Fitting a nanobody to a DnaJ domain surface

The surface this nanobody covers is made of two helices and the loop between them, on a DnaJ domain-containing protein from Clostridia. Tryptophan and phenylalanine rings lie there among charged side chains. All the structures and binding effects described here are computed estimates, and none has been tested by experiment.

The target sequence is: MPNPFETLGIDRAADRKAIHQAYRSLARRWHPDRFAAGPERAWAEGRMVEINSAYAECLRLAGSPSLEEESALADAEQLLRDNQPMHARRLLMGMAGRCPQWNYLFGRALSMLNEHEKAATYLGVAARQRPDNVEYARAYQEAEGKLYASRKHAFRRIFARGG

The starting nanobody is: QVQLQESGGGLVQAGGSLRLSCAASGSSIRNLIVGWYRQAPGKQREFVAISDSTSAVYAGSVKGRFTISRDNAKNTVYLQMNSLEPEDTAVYYCNVRSDDGSYWGQGTQVTVSA

Modelled complex:
């Protein structure tokens, strides 16, 4: 299946504002009325269909969770507060939606499970999806710090044994 | 504002080949829609080829014989014309389309003799 963010020429972590801006630019460029009747207008119409479909899908992927999803996300957050990252991960993996809050909570769970590379990946996506969210940025920076420390610790063990 | 300068036109015998170039300046063509149109004496300007970065479409009369391409590093659009016929005789115009408008070159003459 085509990647809708690539179709719009934007980053996978683009927020709704960036998605709207990319769509407006492409719609203006590809508007069929700008093409003479014939093969080029038919081509432009086909491209507009692809752009409209990609826009709708990008908005769905970046959209707010449903009430049911909000409840599950709240439960996962509470499990993390209760120091149950395995349970939170299982709950989050059972959800169909992967909204920015999902990425944040999943990354937090992975960090508590010492899966630092994966944690930084998911937290980085959440932080890019919501660049104004201070907590997502903080969590991402913390996960990157833990990843660095984990690699530094492994390096020191190797060289300390050799020396 | 994009400025376009076509080159590569000339006289060629039927069956021959010719490559047109369209040098763009003032803005990058990387993400723009580029195209070629032509106008024979006494006729309306007609569509030849158009492309974006991923696909192209051709007029039926030139499909399989002509290829549009671009070189983003040189900011240049090309039209490779093979198996030329006298009916391809025309002034060929380069076209670039941006969000704000459409830009045209001055044209280059292609003449195909029998």

Residues are numbered sequentially along each chain, with no antibody numbering scheme. The nanobody meets the target through its three binding loops, CDR1, CDR2 and CDR3, and a little of its framework. Each round alters the best design so far and is compared with it.

Does changing S to Y at position 55, in CDR2, weaken or strengthen the binder's grip? It is predicted to weaken it, so serine stays. Binder S55 forms a hydrogen bond with target W43. The tyrosine variant cannot be placed reliably on the target, but a hydroxyl at the end of a long ring would plausibly overshoot that partner.

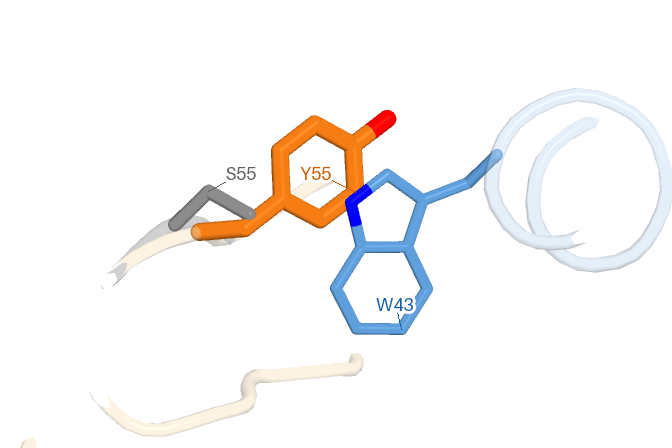
S to Y at position 55 near target W43, overlaid on the earlier pose, with the old side chain gray, the new one orange and target residues blue. Dashes in these pictures mark polar contacts in a single prediction; the text goes by what most predictions agree on, which may be fewer bonds.

If a variant with I to E at position 33 and R to I at position 97 were built, would it beat the best design so far? Probably not; it is predicted to fall far short. In CDR1, I33 nestles against target R29, W30, F35 and W43. In CDR3, R97 hydrogen bonds to the backbone of target R34 and leans on F35. The variant has no dependable pose. Burying a charge among rings and removing a hydrogen bond donor could both hurt, though this round cannot separate them.

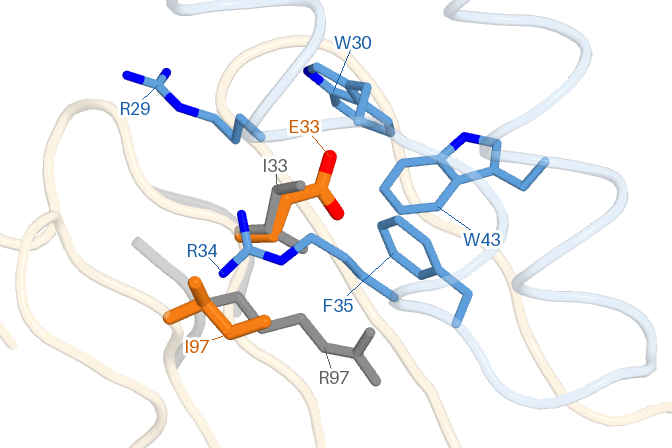
I to E at position 33 and R to I at position 97, overlaid on the earlier pose, with target R29, W30, R34, F35 and W43.

Suppose CDR3 carried D to F at position 99. Would the nanobody become a poorer binder? Yes, by prediction. D99 makes a salt bridge with target R29, a hydrogen bond with S25 and a backbone hydrogen bond with R34. The new contacts are uncertain, but phenylalanine has neither the charge nor the oxygen atoms to do the aspartate side chain's work.

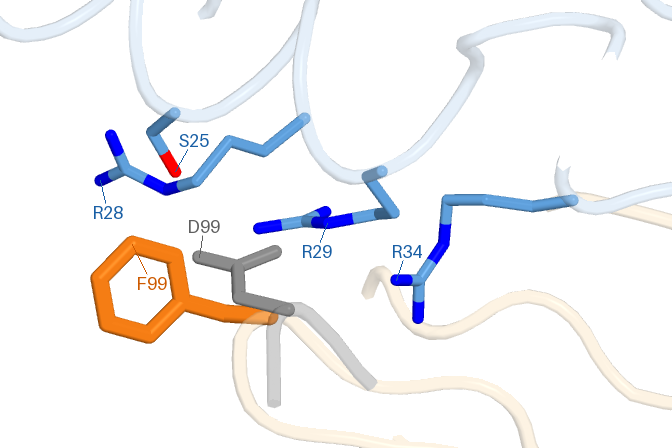
D to F at position 99, with target S25, R28, R29 and R34.

Does R to L at position 97 loosen or tighten the grip? It loosens the modeled grip greatly, and no clear binding arrangement emerges. Leucine could in principle lie against target F35, but its side chain cannot hydrogen bond to the R34 backbone as arginine does. Hydrophobic contact alone seems insufficient here.

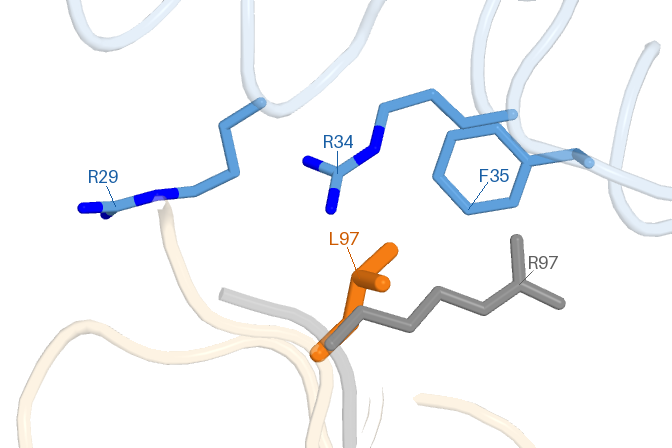
R to L at position 97, with target R29, R34 and F35.

Would a variant with D to K at position 52, in CDR2, beat the best design so far? Probably not; its computed binding is far worse. D52 rests against target W30 and W43 and forms a salt bridge with R47. Although the variant's pose is unresolved, a positive lysine likely turns that attraction into repulsion.

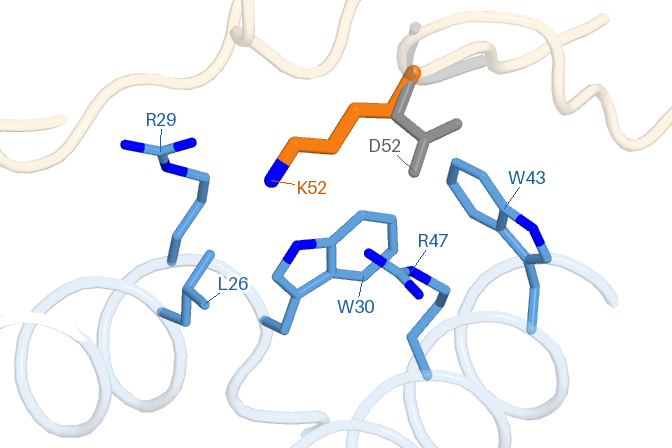
D to K at position 52, overlaid on the earlier pose, with target L26, R29, W30, W43 and R47.

Suppose G to W at position 101 were present in CDR3. Would binding suffer? No, it is expected to be about as good as before. Glycine only grazes target R34, and tryptophan does the same. The large ring apparently finds room but nothing useful to hold, and the change is not kept.

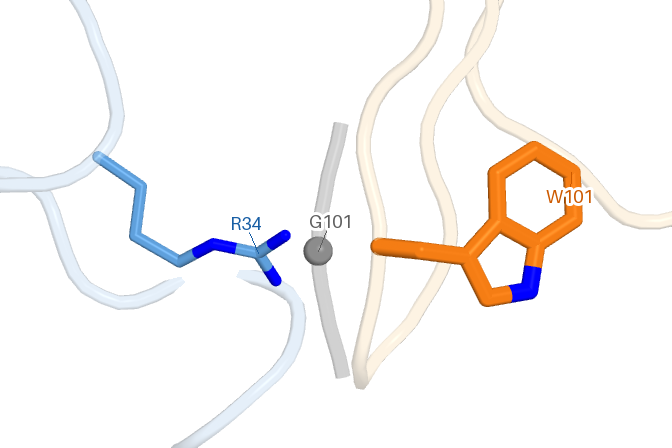
G to W at position 101, with target R34.

Do R to Y at position 97 and D to N at position 99 together weaken or strengthen the grip? They weaken it sharply in the prediction, leaving no trustworthy pose. The pair removes the arginine that reaches the backbone of target R34 and the negative charge that pairs with target R29. Either loss could matter.

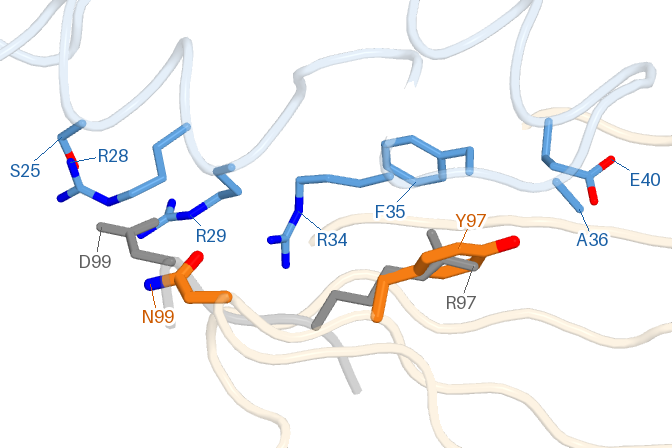
R to Y at position 97 and D to N at position 99, with target residues including S25, R29, R34 and F35.

Would R to Y at position 97 alone beat the best design so far? Probably not; it is predicted to fall short, with its placement in doubt. A rigid ring may be unable to copy arginine's hold on target R34 and F35. The setback is smaller than in the previous round, suggesting that asparagine at position 99 adds its own cost there.

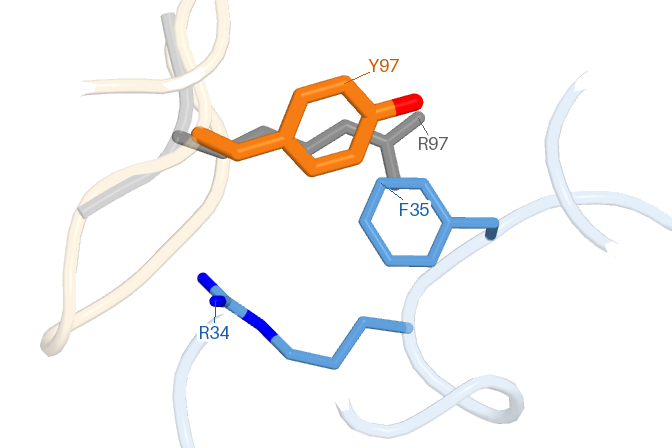
R to Y at position 97, with target R34 and F35.

Suppose CDR2 had V to W at position 57. Would this be a poorer binder? Yes, its modeled binding is worse. V57 sits against target P39 and W43. Where tryptophan would settle is unclear, but it may be too bulky for a spot that compact valine fits. The starting sequence is still the best design so far.

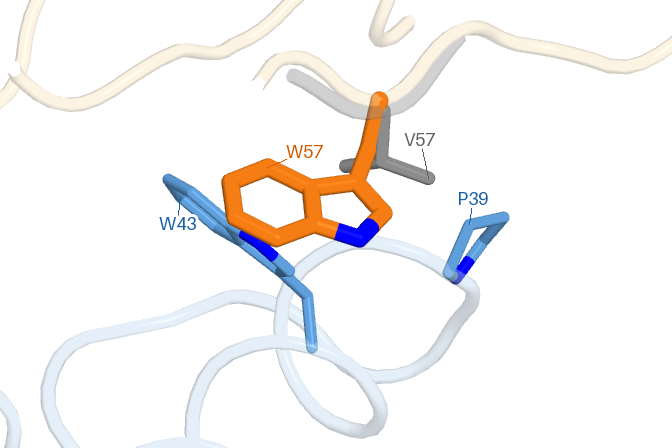
V to W at position 57, overlaid on the earlier pose, with target P39 and W43.

Does I to T at position 50, in CDR2, weaken or strengthen the grip? It is predicted to strengthen it, and the change is kept. I50 lies against target F35, E40 and W43. Threonine gives up F35, keeps the other contacts and adds a hydrogen bond to E40. That glutamate also gains a salt bridge with binder R97 and contact with binder V57. A smaller, polar neighbor probably lets its charged end settle into the interface.

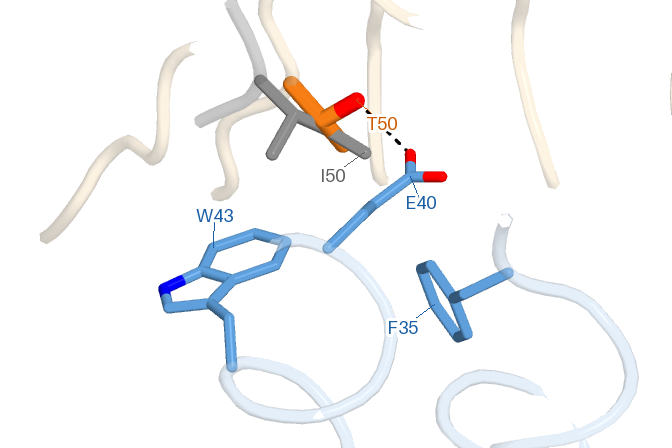
I to T at position 50, with target F35, E40 and W43.

If S to D at position 102 were added in CDR3, would it beat the best design so far? Most likely, yes: computed binding improves, and D102 is carried forward with T50. Serine only brushes target R34, whereas aspartate forms a salt bridge with it. The gain plausibly comes from giving that arginine's positive charge a partner.

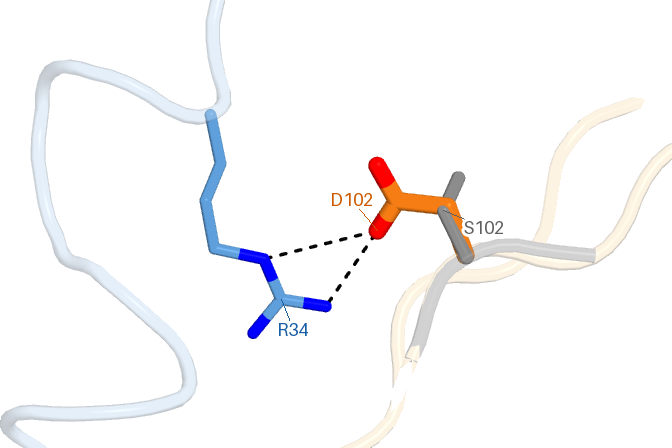
S to D at position 102, with target R34.

Suppose R to Y at position 97 were made in this updated design. Would it bind more poorly? Yes, far more poorly by prediction, with no reliable pose. R97 now pairs with target E40 as well as holding R34 and F35. Tyrosine cannot replace that salt bridge, which may explain why the same change costs more than before.

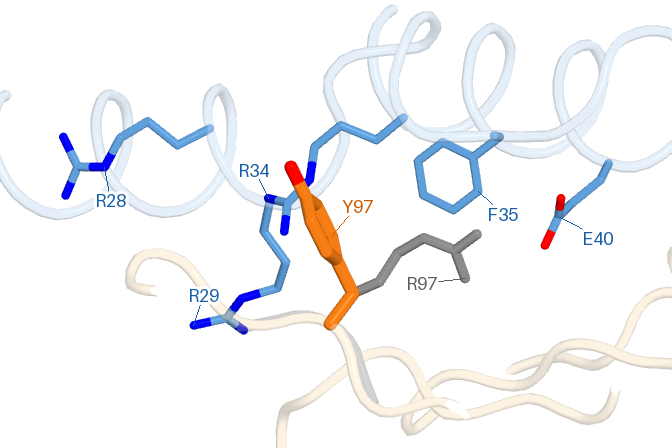
R to Y at position 97, overlaid on the earlier pose, with target R28, R29, R34, F35 and E40.

Does V to M at position 57 loosen or tighten the grip? It loosens the predicted grip a great deal. Methionine touches target P39, E40 and W43 just as valine does, but other contacts shift. Binder T50 loses its hydrogen bond and packing with E40, and binder D52 loses contact with W43, although binder L32 gains contact with target R29. The longer side chain seems to disturb its neighbors' fit.

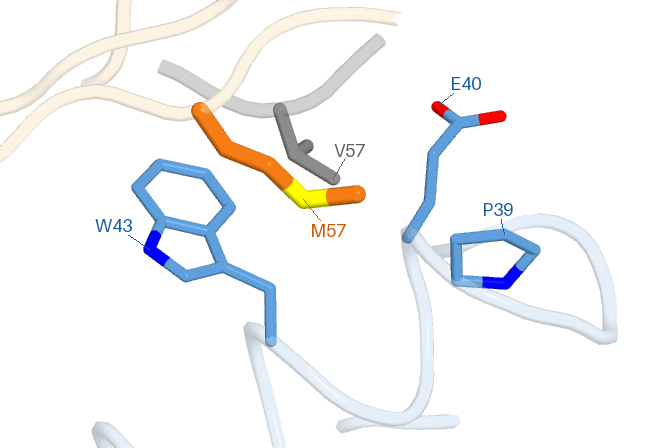
V to M at position 57, with target P39, E40 and W43.

Would V to F at position 57 beat the best design so far? Probably not; it is expected to bind far worse. Valine's contacts with target P39, E40 and W43 give way to an uncertain arrangement. Tryptophan, methionine and phenylalanine are all hydrophobic and all larger than valine, so limited space is the simplest explanation.

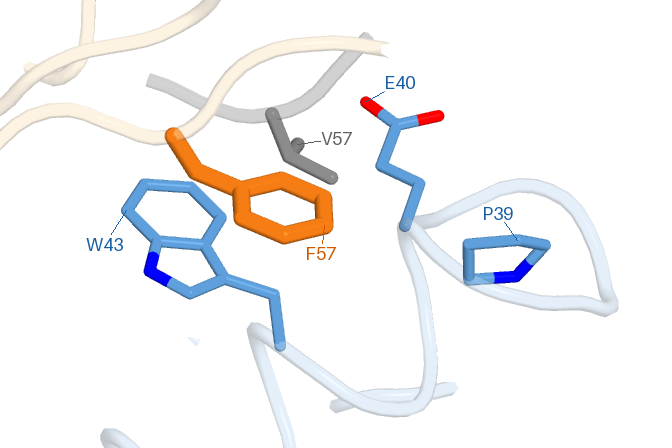
V to F at position 57, with target P39, E40 and W43.

Suppose CDR3 carried both D to Q at position 100 and G to D at position 101. Would the binder be poorer? No, it is predicted to be better, and both changes stay. D100 has no lasting target contact, while Q100 lightly touches target R28 and R34. D101 keeps the backbone hydrogen bond to R34 that glycine makes by this stage, and binder D99 gains packing against target R29. Moving the negative charge along the loop may suit these arginines, but neither change can be credited alone.

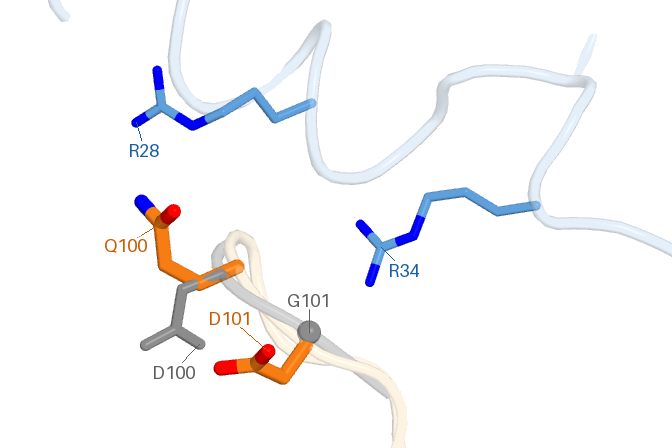
D to Q at position 100 and G to D at position 101, with target R28 and R34.

Do S to I at position 55 and D to R at position 99 weaken or strengthen the grip? They weaken the computed grip severely, and the pose is left unsettled. Isoleucine lacks the hydroxyl that bonds to target W43, while arginine puts a positive charge where aspartate pairs with target R29. Both are plausible causes, and their shares are unknown.

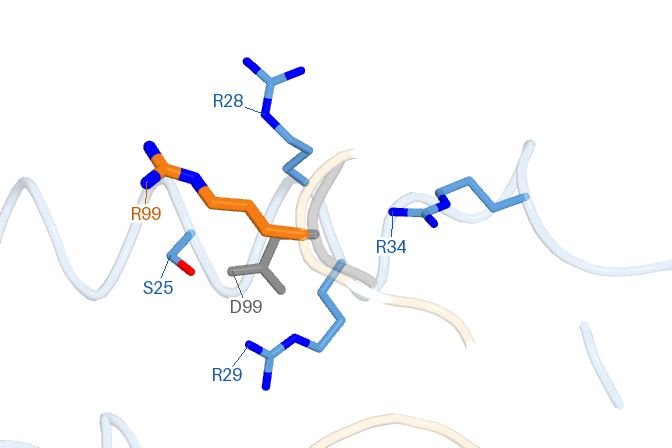
D to R at position 99, with target S25, R28, R29 and R34.

Would a variant with N to S at position 31, in CDR1, beat the best design so far? Probably not; the two are predicted to be about even, so asparagine stays. Both residues make a backbone hydrogen bond with target R29, which is likely why swapping the side chain matters little.

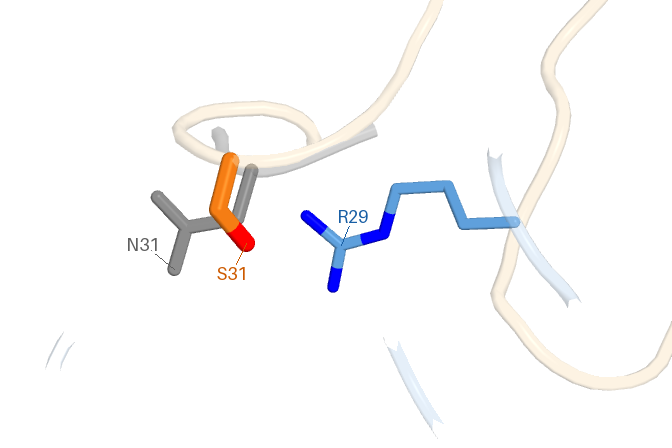
N to S at position 31, with target R29.

Suppose L to T at position 32 were present in CDR1. Would the nanobody become a poorer binder? No, a better one in the prediction, and the change is kept. Neither leucine nor threonine makes steady contact with the target, so the contacts do not explain this gain.

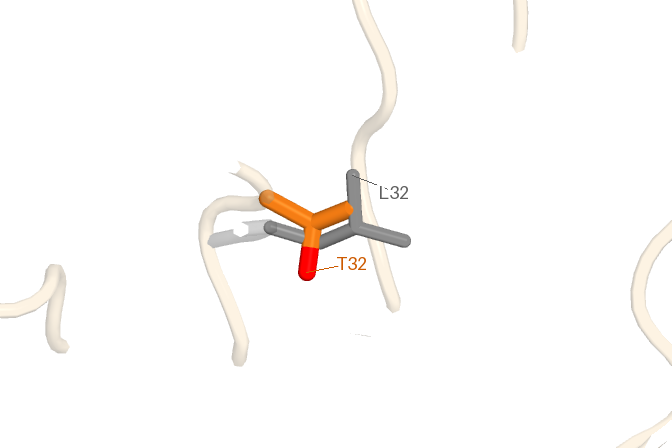
L to T at position 32, with no target residue near enough to be drawn.

The best design overall is: QVQLQESGGGLVQAGGSLRLSCAASGSSIRNTIVGWYRQAPGKQREFVATSDSTSAVYAGSVKGRFTISRDNAKNTVYLQMNSLEPEDTAVYYCNVRSDQDDYWGQGTQVTVSA

It carries L to T at position 32, I to T at position 50, D to Q at position 100, G to D at position 101 and S to D at position 102. Its predicted binding is far better than that of the starting nanobody, and its interface is modeled with confidence.

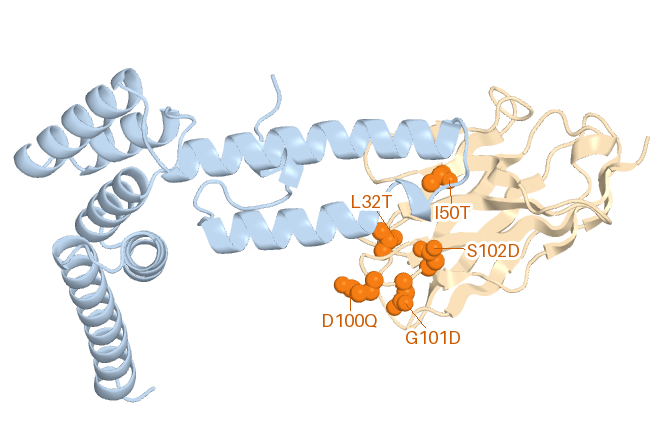
The whole final complex, with the target pale blue, the binder pale orange and the side chains that differ from the start as orange spheres.

Against this target, the predictions favor acidic binder residues facing the arginines: D52 for target R47, D99 for R29 and D102 for R34. They favor small, polar threonine at position 50 and arginine at position 97, both engaging target E40, which in the final model also hydrogen bonds to the binder's framework Y37. Around the target's aromatic rings, the favored design keeps hydrophobic I33, compact V57 and the short hydroxyl side chain of S55, although I33 is never changed alone. Q100 and D101 are favored as a pair, and T32 for reasons that remain unclear.

The predictions argue against removing or reversing the binder's paired charges, replacing R97 with a hydrophobic or aromatic side chain, and adding bulk at positions 55 and 57. In these models, the surface is best served by compact side chains around target W43 and a suitable partner for the charges that surround it.